# Side-chain replacements in a minibinder against a DUF7674 domain

The site on this DUF7674 domain-containing protein from Zooshikella ghanwensis mixes aromatic and aliphatic side chains with acidic and basic ones. A binder must cover the nonpolar surface without stranding the neighboring charges. Every structure and binding outcome here is computed, with nothing measured experimentally.

Target sequence: MSQSEFVYKLLSVCGGISSRWAGHLEFWEGEEAGHYNDMAVIVSYVVDSRVNNATDEFEVIFAIVEDAVNSSIRDTSELAIIGFLEGILLVGSHKGLTSKDFNDWLGVASNKSILELEQYFEGNT

Starting binder, a helical design of 66 residues: MEEEKLEEIRDFFITLERSPKIKGKIDGNIDEERAKELLEKLREAIENRNFEKIRDVLKKIKEVFE

The predicted pose of the binder on its target:
Amino acid sequence: MSQSEFVYKLLSVCGGISSRWAGHLEFWEGEEAGHYNDMAVIVSYVVDSRVNNATDEFEVIFAIVEDAVNSSIRDTSELAIIGFLEGILLVGSHKGLTSKDFNDWLGVASNKSILELEQYFEGNT
Amino acid sequence: MEEEKLEEIRDFFITLERSPKIKGKIDGNIDEERAKELLEKLREAIENRNFEKIRDVLKKIKEVFE
Repeated sequence: MSQSEFVYKLLSVCGGISSRWAGHLEFWEGEEAGHYNDMAVIVSYVVDSRVNNATDEFEVIFAIVEDAVNSSIRDTSELAIIGFLEGILLVGSHKGLTSKDFNDWLGVASNKSILELEQYFEGNT
Repeated sequence: MEEEKLEEIRDFFITLERSPKIKGKIDGNIDEERAKELLEKLREAIENRNFEKIRDVLKKIKEVFE
């Protein structure tokens, strides 16, 4: 699964993202934002959805993320870990969330990545 | 739409500023001083609500990832 396929799959299951995505495309004025800029929109959507308890899509979203984390394509697994998982943890923390707020949906590899990130942050505080 | 986009950009700035793995990826492609300069420019542009400057800095950050 390529980085573009990963982003596209996530967009296809984020049923409420269309307004945000249209604004994102308008901001970039027809230029490609790049996968990490694209992922930032998805991260913001997912964190706001969790804050609002709108989690009906999360089972599918996090299953797609788990597949990407396990991808043999390094750029895709890095995007999933760095762009998405670190993103939701860090952005979520500024909105009163912790990793516990996502635990019900984290796959095995995703959870391992989150735990490694948490150990890093704990060791540096 | 403008305020919603700005909030999304602020969210992304949090990840760019605080992620050890994103910081390592930026430092690996450019030196540490240039990475710090890019993040400072992004912070200033966000504070000033300067969407053209924000887009310019994000283009440079995109080149680091790709």

Each step makes replacements in the best design so far and is compared with it. Replaced residues always belong to the binder.

## Step 1: serine in place of Glu7, lysine in place of Leu58, aspartate in place of Glu66

Glu7 pairs with target Lys95 near Asp48, Leu58 lies against target Phe27 and Trp28, and Glu66 hydrogen-bonds to the target's His35 backbone. Predicted affinity falls sharply, and no reliable pose emerges. Putting a charge against the aromatic pair is one plausible cause.

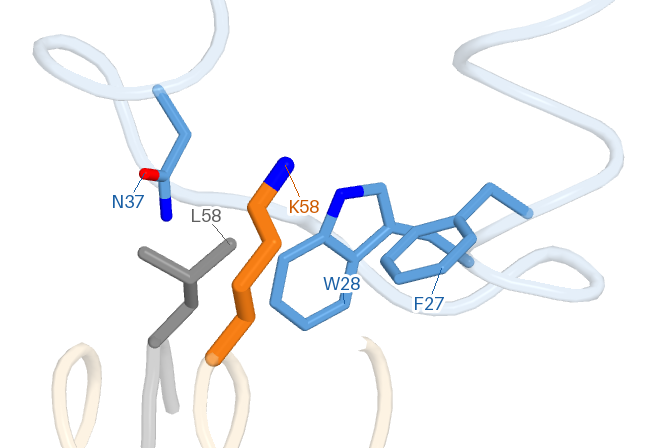
Lysine in place of Leu58 near target Phe27, Trp28 and Asn37, with the old side chain gray, the new orange and target residues blue. Dashes in these pictures mark polar contacts in a single prediction; only those that persist from model to model count as bonds in the text.

## Step 2: aspartate in place of Glu4, leucine in place of Lys25, glutamate in place of Arg55

The original residues form salt bridges with target Arg20, Glu78 and Glu29, respectively. Arg55 also contacts target Phe27 and Trp28 and hydrogen-bonds to the Phe27 backbone. Predicted affinity decreases greatly, leaving the binder's placement uncertain. Glutamate probably cannot replace arginine's varied interactions and may repel target Glu29.

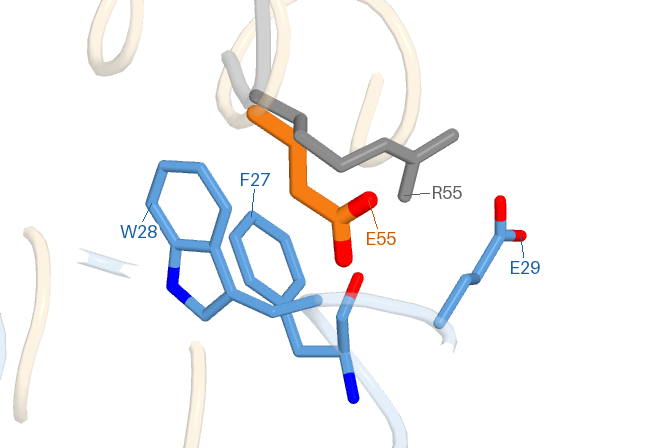
Glutamate in place of Arg55, overlaid on the earlier pose, with target Phe27, Trp28 and Glu29.

## Step 3: glutamate in place of Lys21, tyrosine in place of Phe51 and Glu66

Lys21 touches target Ile82 and Glu86, Phe51 meets target Phe27, and Glu66 bonds to the target's His35 backbone. The result is a large fall in predicted affinity. Glu21 hydrogen-bonds to target Tyr120, Tyr51 stays on target Phe27, and Tyr66 reaches target Tyr36. However, the pose shifts and binder Ser19 and Pro20 lose their contacts, which may outweigh the additions.

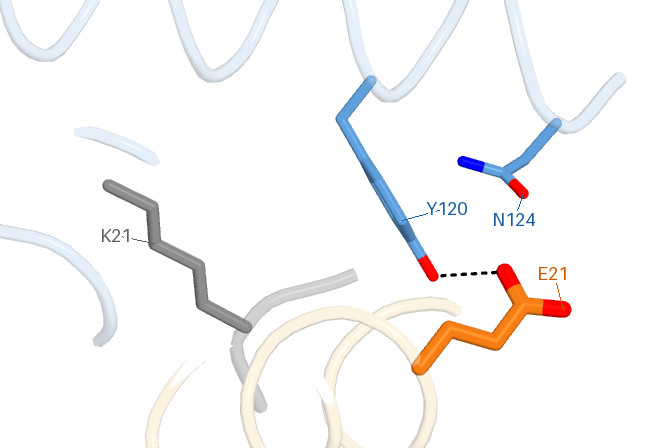
Glutamate in place of Lys21 near target Tyr120 and Asn124, with the old binder overlaid on the new pose.

## Step 4: methionine in place of Leu58, alanine in place of Lys62

Leu58 covers target Phe27 and Trp28, while Lys62 rests on target Ala33 and Gly34 and hydrogen-bonds to that loop's backbone. Predicted affinity decreases. Met58 keeps both rings and adds target Asn37, but Ala62 only grazes the target, and distant contacts with target Ile82 and Phe121 disappear. A looser hold on the loop may contribute.

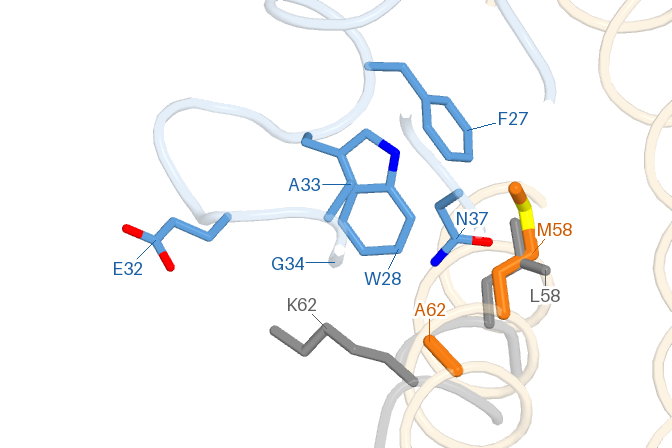
Methionine in place of Leu58 and alanine in place of Lys62, with target Phe27, Trp28 and Glu32 to Gly34.

## Step 5: threonine in place of Lys5, aspartate in place of Glu7, arginine in place of Lys25, methionine in place of Leu58

Lys5 contacts target His24 and Phe27, Glu7 and Lys25 pair with target Lys95 and Glu78, and Leu58 covers the aromatic pair. Predicted affinity falls steeply. Arg25 and Met58 preserve their partners, but Thr5 loses target His24, and neither Asp7 nor binder Asp11 pairs with target Lys95. These combined losses may matter.

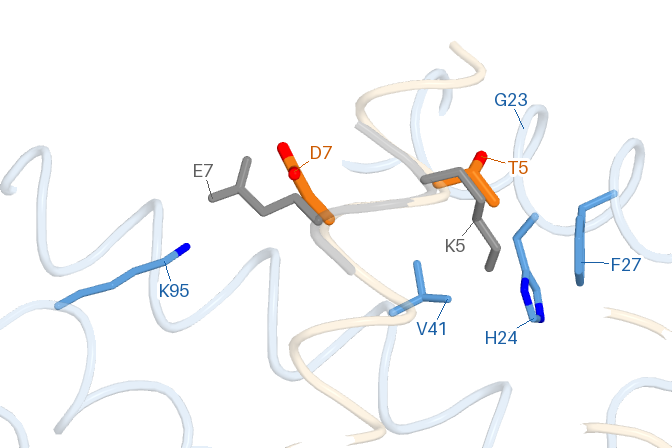
Threonine in place of Lys5 and aspartate in place of Glu7, with target His24, Phe27 and Lys95.

## Step 6: lysine in place of Arg18, isoleucine in place of Leu58

Arg18 lies against target Leu90, and Leu58 spans target Phe27 and Trp28. A large decrease in predicted affinity follows. Lys18 keeps its contact, whereas Ile58 retains only Trp28, and the binder's salt bridges to target Lys95 and Glu78 vanish. Isoleucine's branching near the backbone may fit the rings less well.

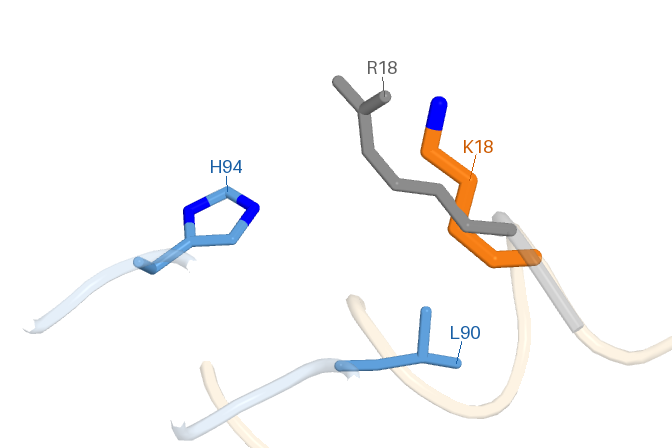
Lysine in place of Arg18, with target Leu90 and His94.

## Step 7: alanine in place of Pro20, isoleucine in place of Arg55

Pro20 touches target Tyr120 and Phe121, and Arg55 engages target Phe27 through Glu29. Predicted affinity falls far, with no dependable pose. Isoleucine offers neither arginine's charge nor its side-chain hydrogen bonds, a likely liability.

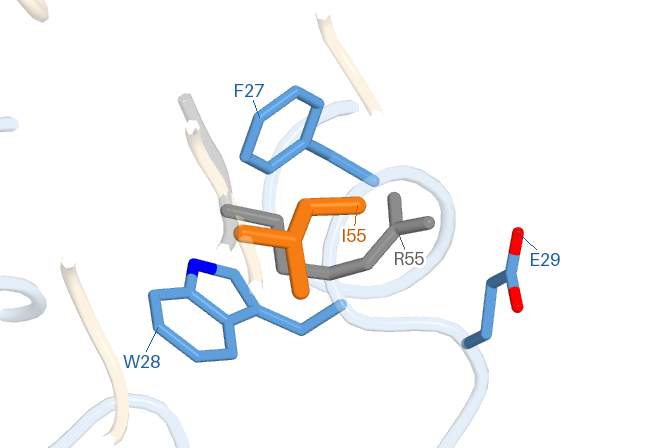
Isoleucine in place of Arg55, with target Phe27, Trp28 and Glu29.

## Step 8: valine in place of Lys5, alanine in place of Thr15, leucine in place of Ile22

Lys5 meets target His24 and Phe27, Thr15 target Gly87 and Leu90, and Ile22 target Ile82. Predicted affinity decreases sharply. The pose is too uncertain for contacts to explain why.

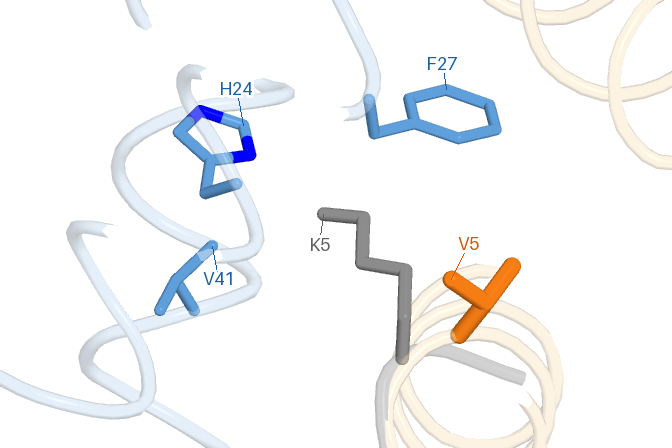
Valine in place of Lys5, overlaid on the earlier pose, with target His24, Phe27 and Val41.

## Step 9: glutamate in place of Lys21, alanine in place of Ile54

Lys21 contacts target Ile82 and Glu86, and Ile54 contacts target Phe27. Predicted affinity is essentially unchanged, so the best design so far stands. Glu21 has no lasting partner and Ala54 only brushes the ring, suggesting that neither original side chain is essential.

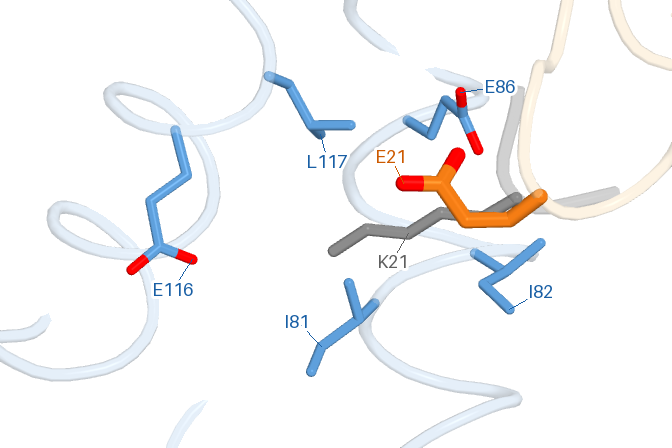
Glutamate in place of Lys21, with target Ile82, Glu86 and Leu117.

## Step 10: leucine in place of Arg55, phenylalanine in place of Leu58

Both original residues rest on target Phe27 and Trp28, with Arg55 also bridging to target Glu29. Predicted affinity falls heavily, and the complex cannot be modelled confidently. Nonpolar bulk apparently fails to compensate for arginine's polar interactions, although Phe58 could also crowd the rings.

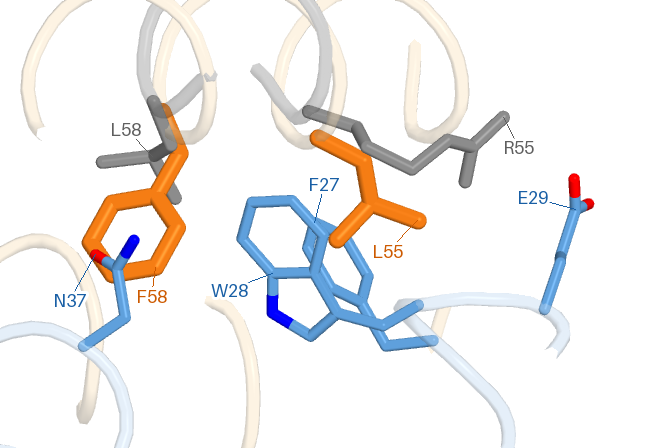
Leucine in place of Arg55 and phenylalanine in place of Leu58, overlaid on the earlier pose, with target Phe27, Trp28 and Glu29.

## Step 11: leucine in place of Ile22 and Ile54

Ile22 touches target Ile82, and Ile54 touches target Phe27. Predicted affinity rises, and both replacements are carried forward. The leucines keep these partners, and Leu22 also reaches target Tyr36. Leucine's shape and greater helix preference may help at either position.

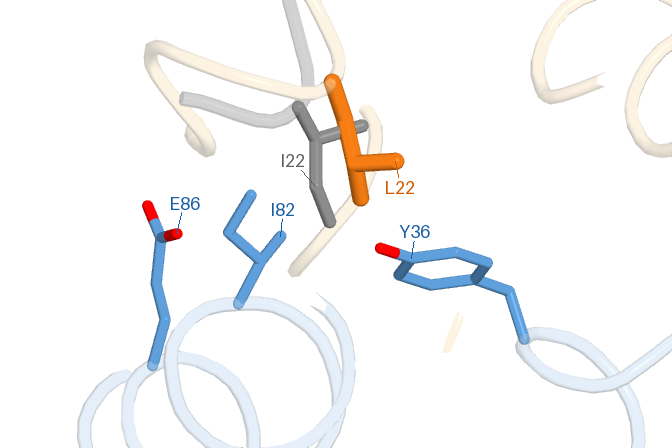
Leucine in place of Ile22, with target Tyr36, Ile82 and Glu86.

## Step 12: aspartate in place of Glu4, leucine in place of Arg55

Glu4 lies against and pairs with target Arg20, while Arg55 holds target Phe27 through Glu29. Predicted affinity decreases greatly, without a trustworthy pose. Removing Arg55 has had this result in varied company, which implicates it, though the shorter Asp4 may contribute.

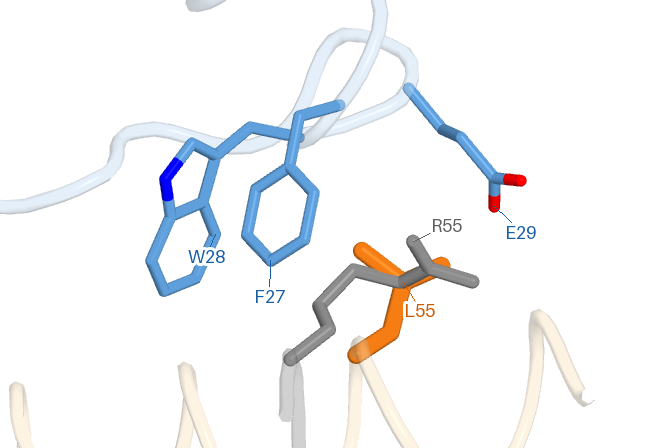
Leucine in place of Arg55, overlaid on the earlier pose, with target Phe27, Trp28 and Glu29.

## Step 13: valine in place of Glu8, alanine in place of Thr15

Glu8 pairs with target Arg20 and touches target Ser44, while Thr15 now only skims target Gly87, Leu90 and Val91. Predicted affinity increases, making this the best design so far. Val8 contacts target Val41 and Ser44, and Ala15 settles against target Leu90. Closer nonpolar packing plausibly outweighs the salt bridges lost at binder positions 7 and 8.

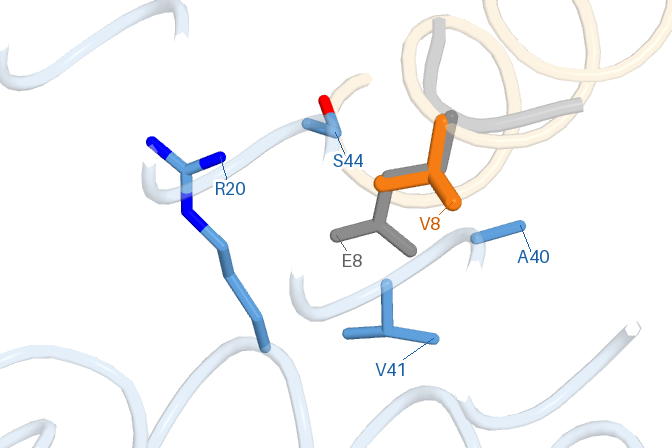
Valine in place of Glu8, with target Arg20, Ala40, Val41 and Ser44.

## Step 14: valine in place of Lys5, lysine in place of Glu7, isoleucine in place of Pro20, histidine in place of Asp27

Lys5 contacts target His24 and Phe27, and Pro20 target Tyr120 and Phe121. Glu7 and Asp27 have no steady partners. Predicted affinity rises, and all four replacements are kept.

Val5 rests on target Gly23 and Phe27, and Lys7 pairs with target Asp48 despite nearby Lys95. Ile20 makes no lasting contact, His27 grazes target Glu78, and binder Arg18 gains a salt bridge to target Glu86. Better charge matching may contribute. Val5, Ala15 and Leu22, unfavorable together in step 8, now coexist, so their effect appears to depend on context.

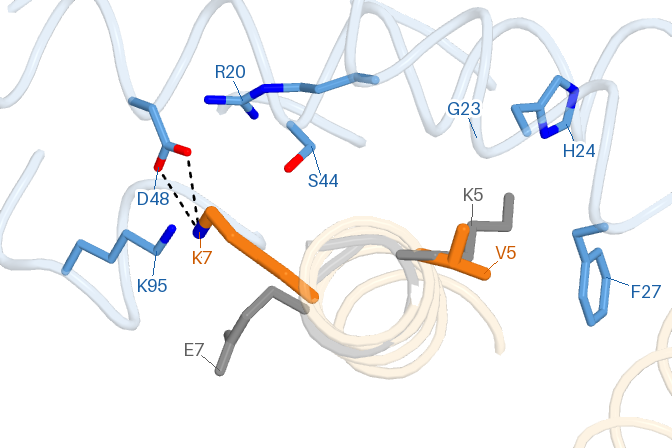
Valine in place of Lys5 and lysine in place of Glu7, with target Gly23, Phe27, Asp48 and Lys95.

## Step 15: leucine in place of Asp11, proline in place of Ala15, tyrosine in place of Phe65

Asp11 hydrogen-bonds to target Ser44 and pairs with target Lys95, Ala15 meets target Leu90, and Phe65 meets target Tyr36. Predicted affinity falls sharply, and the pose is unresolved. Proline probably disturbs the first helix, while leucine cannot supply aspartate's polar bonds.

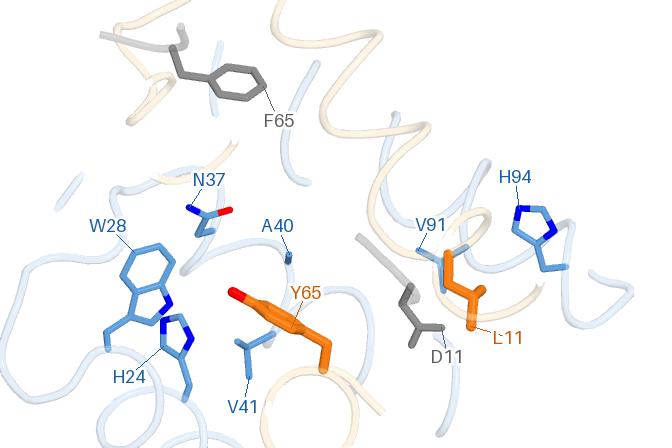
Leucine in place of Asp11 and tyrosine in place of Phe65, with target Asn37, Val41, Val91 and His94.

## Step 16: leucine in place of Lys25, methionine in place of Leu54, glutamine in place of Lys62

Lys25 now touches target Tyr120, Leu54 target Phe27, and Lys62 the target's Glu32 to Gly34 loop. Predicted affinity holds about level, and the replacements are not adopted. Leu25 and Met54 keep the same partners, while Gln62 hydrogen-bonds to the target backbone from His35 to Asn37, perhaps an even exchange.

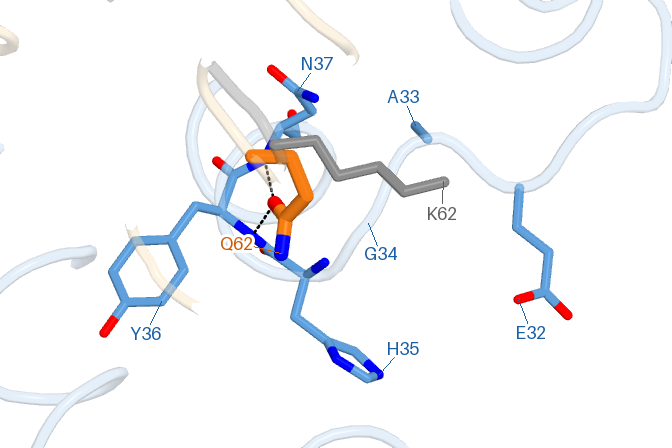
Glutamine in place of Lys62, with target Glu32 through Asn37.

## Step 17: leucine in place of Phe12, phenylalanine in place of His27

Phe12 sits on target Ala40, and His27 lightly touches target Glu78. Predicted affinity decreases steeply. Both new residues contact the same partners, so the contacts explain little. Leucine may fill less space, and phenylalanine cannot hydrogen-bond to the carboxylate.

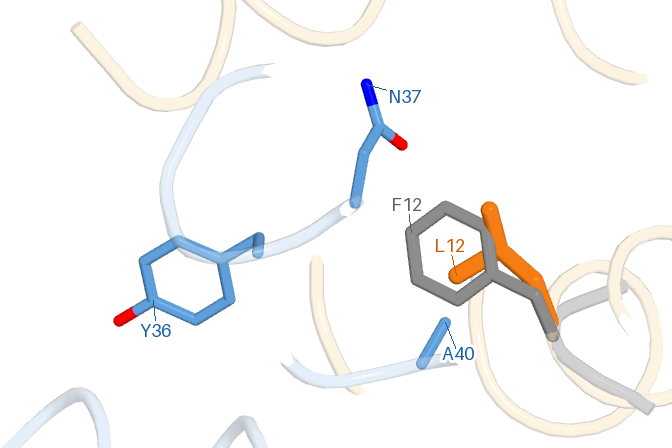
Leucine in place of Phe12, with target Tyr36, Asn37 and Ala40.

## Step 18: tyrosine in place of Phe12, histidine in place of Arg18, alanine in place of Lys25

Phe12 contacts target Ala40, and Lys25 target Tyr120. Arg18 pairs with target Glu86 while lying against target Leu90 and Phe121. Predicted affinity barely moves, and the variant is set aside. Tyr12 adds a hydrogen bond to target Asn37, His18 keeps the nonpolar contacts without the salt bridge, and Ala25 nearly loses touch. Gains and losses may cancel.

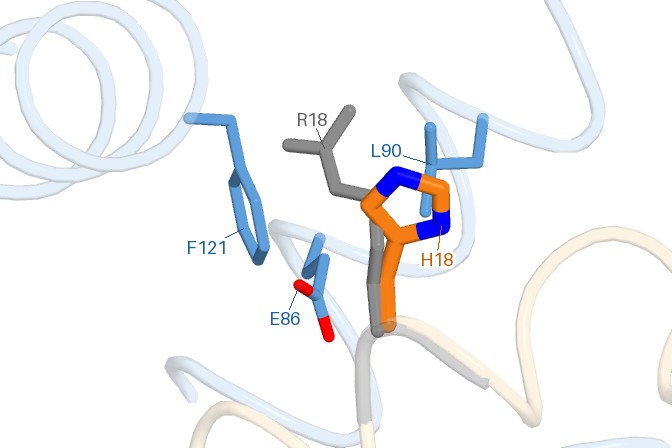
Histidine in place of Arg18, with target Glu86, Leu90 and Phe121.

## Step 19: leucine in place of Lys21, asparagine in place of Gly24, leucine in place of Glu32

Lys21 just brushes target Tyr120, while binder Gly24 and Glu32 have no stable target contacts. Predicted affinity increases, and the replacements are retained. None of the new residues contacts the target steadily, but binder Lys23 now reaches target Tyr36 and Ile82. The benefit may be indirect, through the binder's conformation.

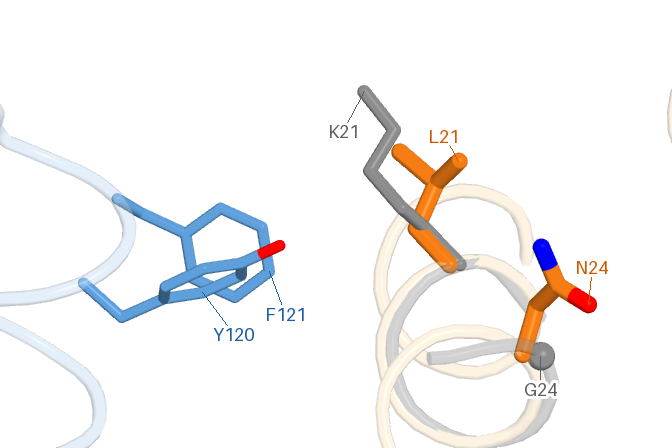
Leucine in place of Lys21 and asparagine in place of Gly24, with target Tyr120 and Phe121.

## The final design and what the predictions favor

The best design overall combines the replacements from steps 11, 13, 14 and 19. Its predicted affinity is far above that of the start, and its interface is modelled with confidence.

Final binder: MEEEVLKVIRDFFIALERSILLKNKIHGNIDLERAKELLEKLREAIENRNFEKLRDVLKKIKEVFE

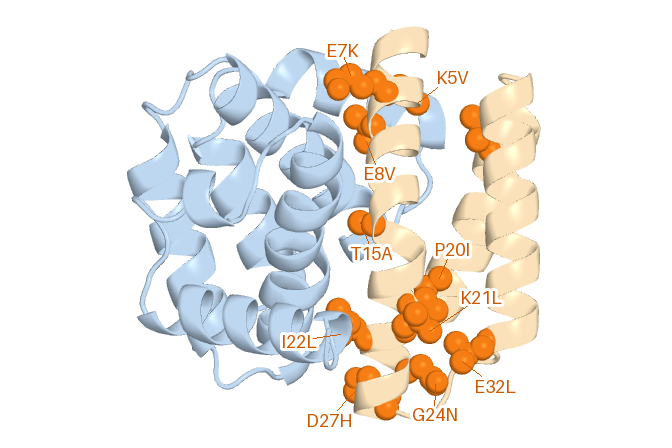
The final complex, with the target pale blue, the binder pale orange and side chains that differ from the start as orange spheres.

Because replacements come in groups, preferences at individual positions remain inferences. On the binder's third helix, the predictions favor Arg55 and Leu58 against target Phe27 and Trp28, with the arginine also pairing with target Glu29. Position 62 appears to need a long polar side chain that reaches the target backbone, whereas position 54 is permissive.

Along the first helix, they favor compact nonpolar residues at 5, 8 and 15, an aromatic ring at 12, and leucine at 22, which ends up among target Ile82, Leu117, Tyr120 and Phe121. Polar groups are best matched locally: binder Glu4 near target Arg20, Lys7 with target Asp48, Asp11 with target Ser44 and Lys95, and His27 with target Glu78.

The predictions argue against removing Arg55, replacing Leu58, shortening position 62 to alanine, introducing proline at 15, or trading the polar groups at 11 and 27 for purely nonpolar ones.